User: The target is a C-type lectin-like protein from Haliotis rubra.

Target sequence: MKNVVDNRSGVSSTAECAGSGKGLRHFGFSILFHLNCSGANRIYSPIEDMCIEVMTTTKPWPKADSTCKIRGGRLIVADSERKFNFIKTTLQESAVWRTTNYWIGLSDEPVANGIFIWSDGTRASYTNWIPGEGKSATEFCVEMVRSRDYQWNDNPCWAPLRFICEYT

Starting minibinder: MRKPYDIFAFKDGLTIKVDANPKNLKELLDATKEVYDKDPELFIIIFYVLKGKYLHKPFENKEEFLEFSKEIRKLI

Here is the predicted structure of the unmutated complex.
């Protein structure tokens, strides 16, 4: 398998990675562990086959987006109930992470007038809006709201929020 | 479209509810000052109309807002 999911600085778990260093092997999901998933704020999901990193600094959405991209990933694409539940559970398990809201990789296109596009370029079909939200105009971006069971709200993209990157 | 005069407030990665509905620029500046009087360290973004243009302005604290407010009040 050439799904290169390993680019870290050499910290690895046990011998599970002995099959291939480039993430090209089919030895079960934990063996495909990306180098990007080594770190205190990184959590791997074998079911979703993705690495997330919880960014505890705050940034406007555009800066959060570019930060994730510079790190080799993107703002999290939470486009299914299963991915949403994984993210929610991950945040709730940490006393540090469960205290705030988080930008996710969904924003209103400048010319789309209320059409939300994920950071991977796809249109949103699965949604998890707080009832009555998601009617944004240009320059609004989407957050997961802690006090609303991490359901979605739209906010001005310039708000300084924590954010979540994903790596695949 | 969004309201022509609106206030969004944030602190420590949280959205702070603002209970104000300003109808003009003067009311917006007054309401924003009231929000900052309660917590001068809020990050606030205001939306407003000035000379037919729809604009926004972020502030990192009360002092930045007061400086802006002083200049804008000279125009209205």

All structures and binding outcomes here are computer predictions, not measurements. What does L14S do to the binder?

Reply: L14S is strongly disfavored by the calculation. Binder loop residue L14 rests against target T100, and with serine there the binder has no reliable predicted placement. Serine is small and polar, so it probably cannot provide the nonpolar surface that leucine offers the threonine. The starting design remains the baseline.

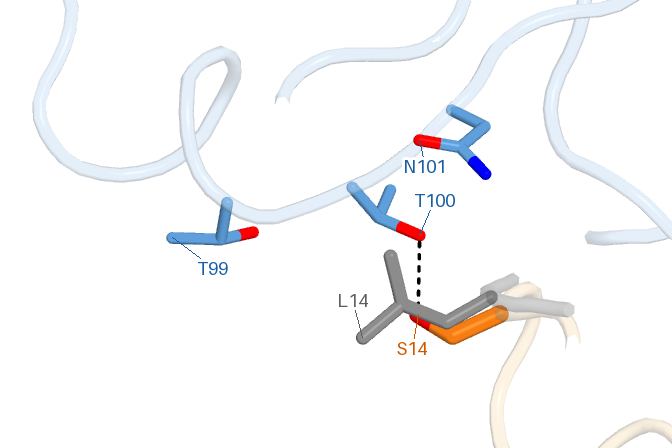
L14S near target T99, T100 and N101, with the old side chain in gray, the new one in orange and target residues in blue. Throughout, dashed lines are the polar contacts of just the one model drawn; a bond that most other predictions lack is treated as absent in the text.

User: What about F8Y+H56Q?

Reply: The calculation favors this mutant, and it becomes the baseline. In the binder's first strand, Y8 keeps the phenylalanine's packing against target F140 and P156. In the third strand, H56 only grazes target E139 and W158, whereas Q56 forms a hydrogen bond with E139. That bond may help, but the two replacements arrive together and neither can be credited alone.

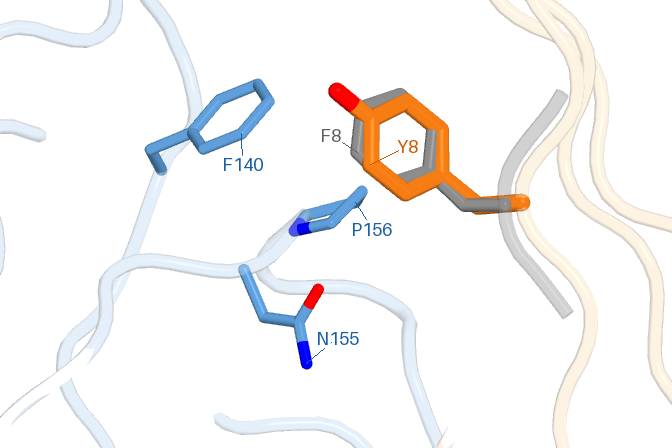
F8Y beside target F140, N155 and P156.

User: How does R2W+G13L fare?

Reply: It is heavily disfavored, so the baseline stands. Binder R2, in a loop, hydrogen-bonds to the backbone of target T138 and leans on F140. Binder G13 lies in another loop, lightly touching target T58, T100, N101, P160 and L161. The mutant has no trustworthy bound arrangement. Leucine may be too bulky for that enclosed spot, and tryptophan may be a poor substitute for the flexible arginine.

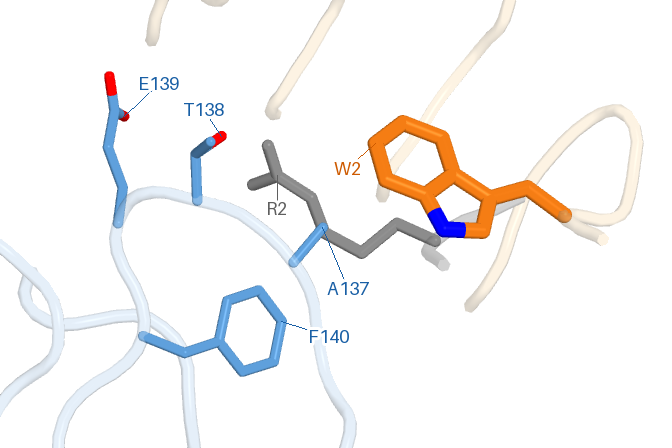
R2W with target A137, T138, E139 and F140.

User: And R2V+Y8V?

Reply: The calculation disfavors the pair by a wide margin, and it is dropped. Both original binder residues touch target F140, with Y8 also covering P156 and R2 bonding to the T138 backbone. With two valines, the prediction cannot place the binder with confidence. Their short side chains plausibly leave F140 uncovered.

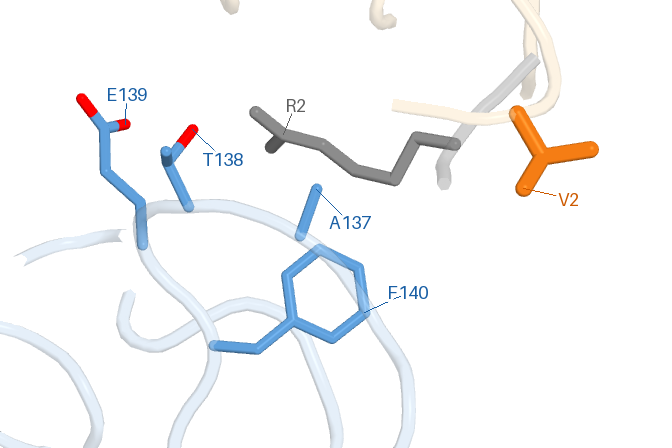
R2V next to target residues A137 through F140.

User: What happens with G13A+Y54K?

Reply: This mutant is favored and takes over as the baseline. Where G13 only brushes the target, A13 packs against target T100 and L161 and makes a backbone-to-backbone hydrogen bond with N101. A methyl group seems to fill a space where leucine may not fit. Binder position 54, in the third strand, has no lasting target contact as tyrosine or lysine. The contacts therefore point to alanine, though an indirect contribution from K54 is possible.

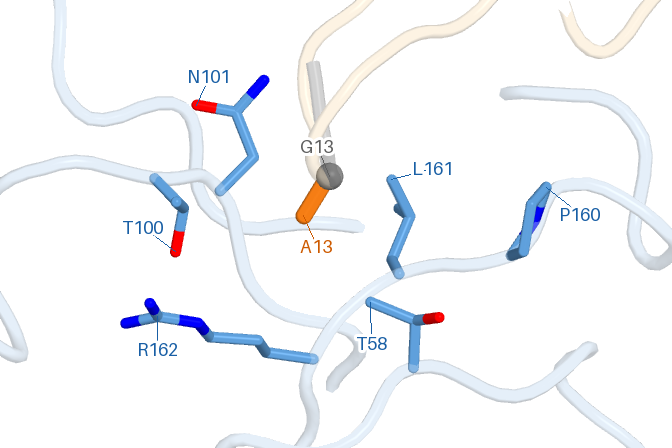
G13A among target T58, T100, N101, P160, L161 and R162.

User: What is the result for D12E+F47P?

Reply: It is sharply disfavored, and neither replacement is kept. Binder loop residue D12 has just a glancing contact with target T100, while F47, in the second strand, lies against target F140 and P156. No dependable complex emerges for the mutant. Proline is the likelier cause, since it removes the aromatic ring and the backbone NH that a strand uses for pairing.

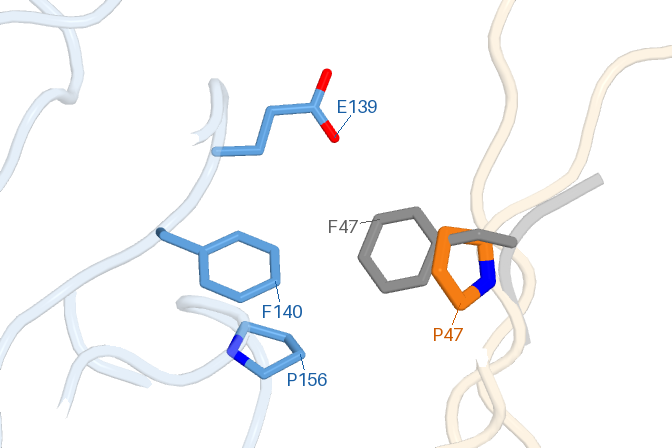
F47P near target E139, F140 and P156.

User: What does Q56M do?

Reply: Q56M is favored by the calculation and joins the baseline. The binder gives up the glutamine's hydrogen bond to target E139, and methionine settles against target W158 instead. As the only change, it accounts for the gain. A flexible, sulfur-containing side chain suits an indole ring, and that packing is presumably worth more than a polar bond that must compete with water.

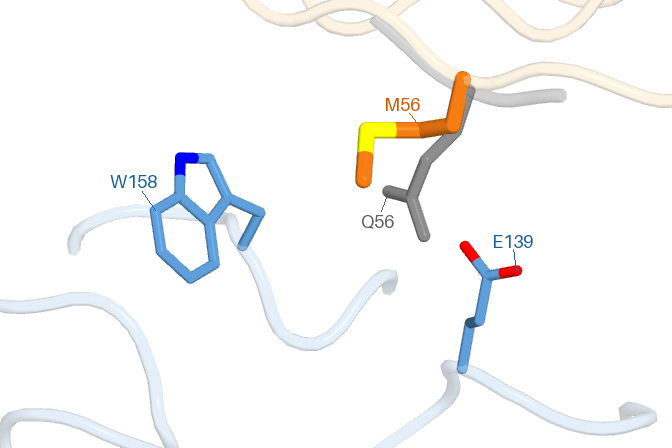
Q56M with target E139 and W158.

User: How about F10H+A13W?

Reply: The calculation strongly disfavors it, leaving the baseline unchanged. Binder F10, in the first strand, presses on target N155 and A159, and A13 nestles against T100 and L161. After the replacements, the binder's position is uncertain. Histidine makes the first contact more polar, and tryptophan probably overfills the second, so either could be responsible.

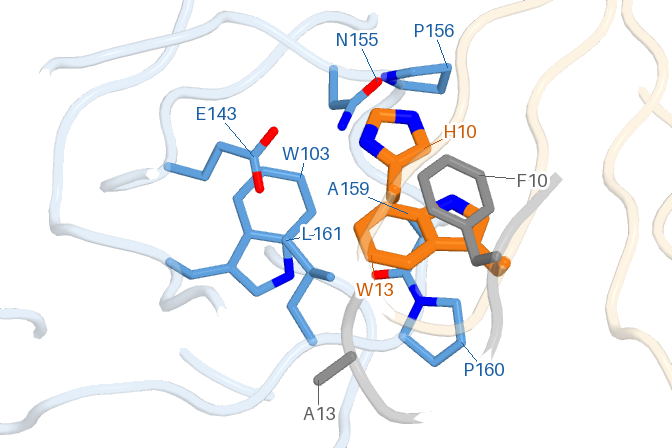
F10H+A13W amid target W103, E143, N155, P156, A159, P160 and L161.

User: And A13H+L14N?

Reply: This pair is heavily disfavored and is set aside. Binder A13 and L14 both contact target T100, and A13 also touches L161 and bonds to the N101 backbone. The mutant yields no convincing bound structure. Histidine may crowd the loop, while asparagine, like serine before it, puts a polar group where leucine offers hydrocarbon.

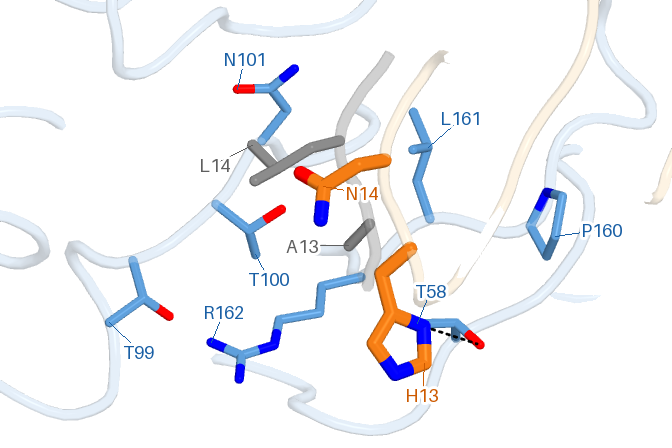
A13H+L14N near target T58, T99, T100, N101, P160, L161 and R162.

User: What comes of M1E+F10T?

Reply: It is disfavored by a large margin, and the baseline holds. M1, at the binder's N-terminus, merely skims target K135, whereas F10 has a firm contact with N155 and A159. The mutant cannot be placed reliably, so any attraction between glutamate and the lysine remains unseen. Shrinking the phenyl ring to threonine seems the more costly change.

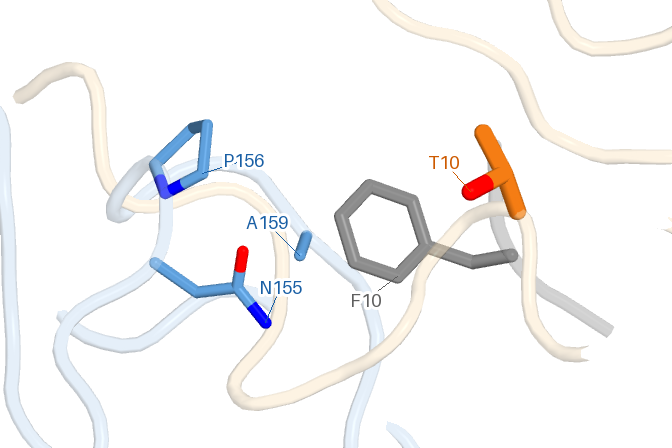
F10T beside target N155, P156 and A159.

User: How does Y8F+A13G compare?

Reply: The calculation disfavors it, so Y8 and A13 stay. Binder F8 still covers target F140 and P156, and G13 retains the backbone hydrogen bond to N101, but the alanine's packing with T100 and L161 disappears. This supports a useful role for the methyl group, although the tyrosine hydroxyl is lost at the same time.

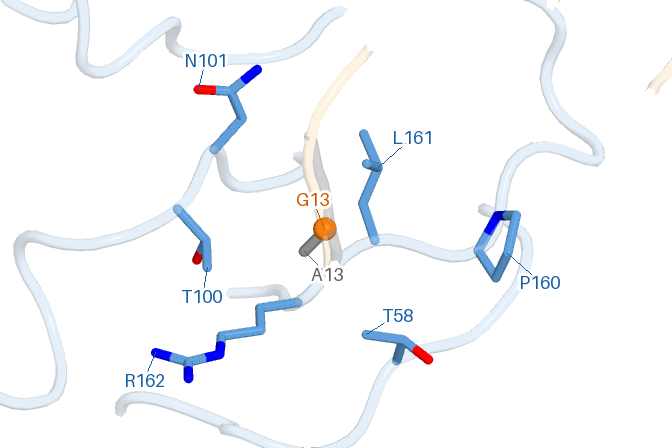
A13G surrounded by target T58, T100, N101, P160, L161 and R162.

User: What about R2Q+P58K?

Reply: The calculation is essentially indifferent, and the baseline is retained. By now binder R2 only grazes target T138, E139 and F140, and Q2 is similarly loose near A137, T138 and F140. In the third strand, binder P58 packs against target W158, which K58 hardly reaches. Elsewhere, binder T15 gains a hydrogen bond to target E143. These shifts may offset one another, and neither R2 nor P58 appears essential.

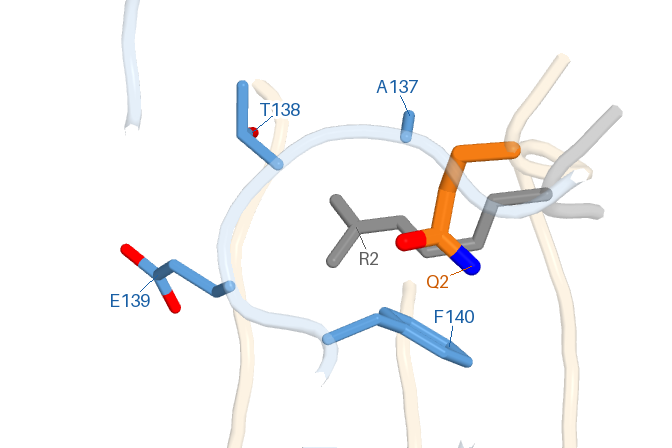
R2Q alongside target A137, T138, E139 and F140.

User: What does Y8F+F47E give?

Reply: A strongly disfavored mutant, which is not carried forward. Binder Y8 and F47 share the target's F140 and P156 surface, and the mutant has no well-defined binding mode. F8 preserves this packing in earlier designs, so suspicion falls on E47. A carboxylate would be costly to bury against nonpolar rings and might also be repelled by nearby target E139.

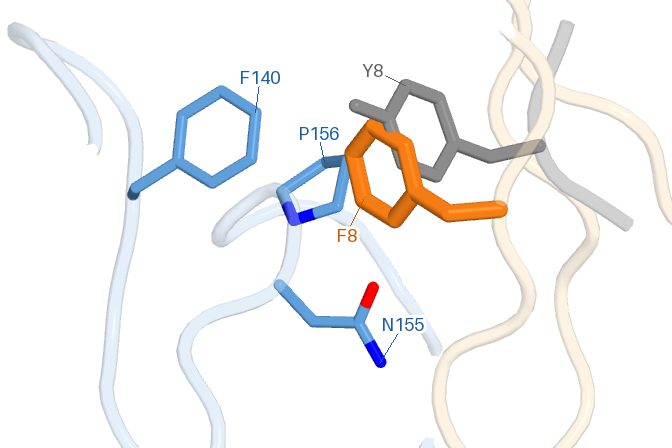
Y8F with target F140, N155 and P156.

User: And Y8Q+P58G?

Reply: These replacements are sharply disfavored together, and the baseline stays. They remove the binder's aromatic contact with target F140 and P156 and its proline contact with W158, and no credible placement remains. Since position 58 accepts lysine in another mutant, the loss of the ring at position 8 may matter more, though glycine could also loosen the third strand.

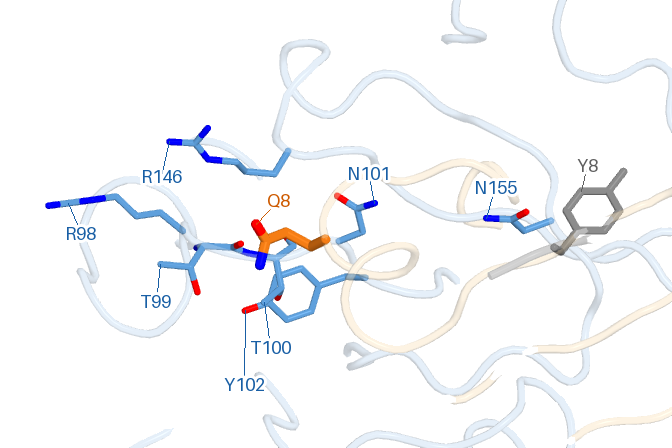
Y8Q with target R98, T99, T100, N101, Y102, R146 and N155.

User: What happens with Y8F+F47S?

Reply: The calculation heavily disfavors this mutant, so it is discarded. Both positions cover target F140 and P156 in the baseline, but the mutant's arrangement on the target is unresolved. Serine is uncharged, so repulsion alone would not explain the results at binder position 47. Proline, glutamate and serine all lack the large hydrophobic ring, which is the simplest shared explanation.

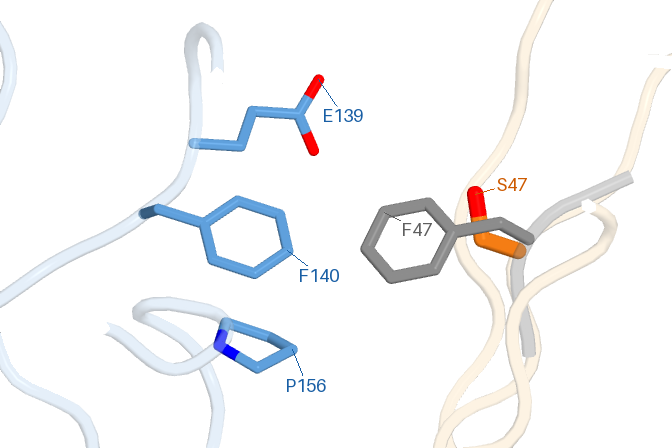
F47S near target E139, F140 and P156.

User: How does D12I+I45V do?

Reply: It is strongly disfavored and leaves the baseline in place. Binder I45, in the second strand, fits against target P156, W158 and A159, while D12 scarcely meets T100. The mutant has no reliable docked position. Valine is only one carbon smaller, so the contacts do not readily explain so large an effect. The fit may be very exact, or aspartate may help shape the binder's loop.

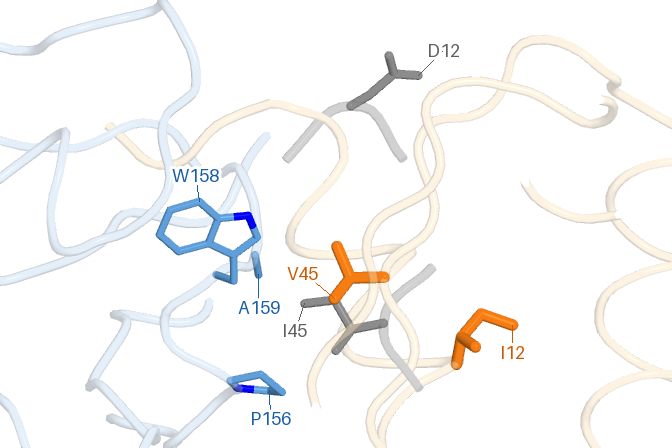
D12I+I45V, with target P156, W158 and A159.

User: What about Y8R+I45A?

Reply: The calculation disfavors it by a wide margin, and neither change is adopted. Binder Y8 and I45 both touch target P156, with Y8 extending to F140 and I45 to W158 and A159. Confidence in the complex is lost with the replacements. Arginine brings charge to a nonpolar patch and alanine probably leaves a gap, but their effects cannot be separated.

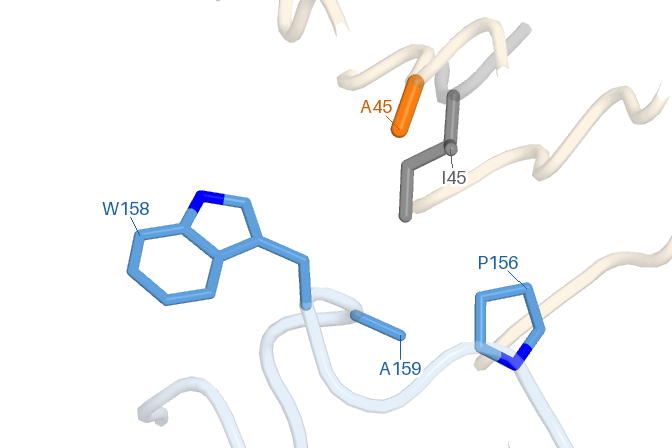
I45A beside target P156, W158 and A159.

User: And F10T+F43T?

Reply: This mutant is heavily disfavored, so the baseline is unchanged. Binder F10 covers target N155 and A159, and F43, in the second strand, rests on P160. With threonines, no dependable bound structure is predicted. These smaller, more polar residues likely cover too little of that surface. Both mutants containing F10T fare badly, so the separate importance of F43 is unclear.

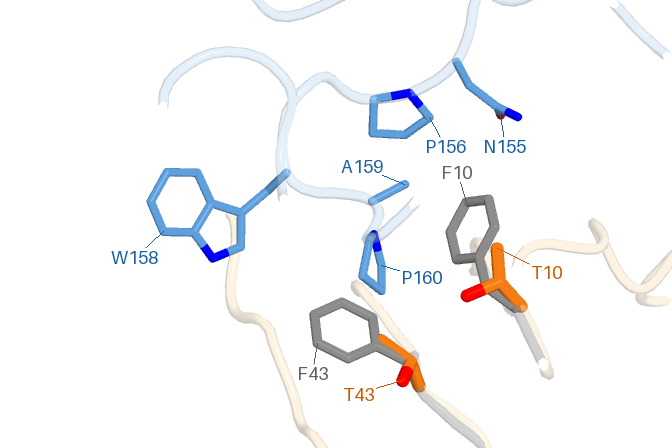
F10T+F43T with target N155, P156, W158, A159 and P160.

User: Which design is best overall, and what does this target want from a binder?

Reply: The best is the baseline carrying F8Y+G13A+Y54K+H56M, which the calculation strongly favors over the start and models with a confident interface.

Final sequence: MRKPYDIYAFKDALTIKVDANPKNLKELLDATKEVYDKDPELFIIIFYVLKGKKLMKPFENKEEFLEFSKEIRKLI

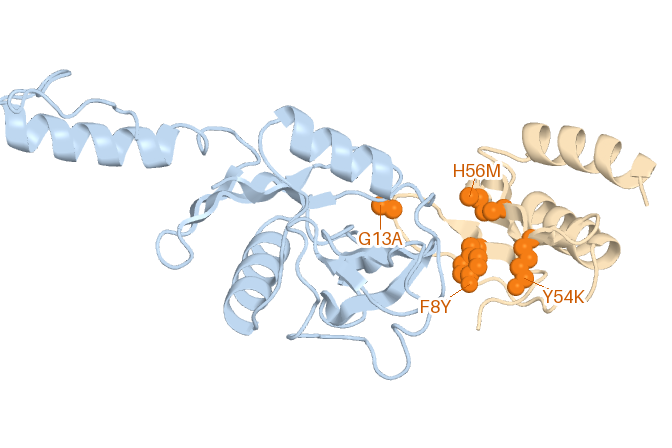
The whole final complex, with the target in pale blue, the binder in pale orange and side chains that differ from the start as orange spheres.

The predictions favor a broad hydrophobic face across the binder's strands. Aromatic residues at binder positions 8 and 47 cover target F140 and P156, F10 covers N155 and A159, I45 fits against P156, W158 and A159, and F43 meets P160. At position 56, methionine against target W158 is preferred to glutamine bonded to E139. Binder P58 also touches W158 but seems more replaceable, as does R2.

In the binder's loop, the predictions favor a small residue at position 13, apparently alanine over glycine, touching target T100 and L161 while its backbone bonds to N101. Beside it, L14 supplies nonpolar contact with T100, and T15 hydrogen-bonds to N155.

The predictions argue against bulky residues at position 13, polar ones at 14, loss of the phenylalanine at 10 or the aromatic ring at 8 or 47, and shortening I45. Apart from L14S and Q56M, these lessons rest on paired replacements, so the contribution of each position is an inference.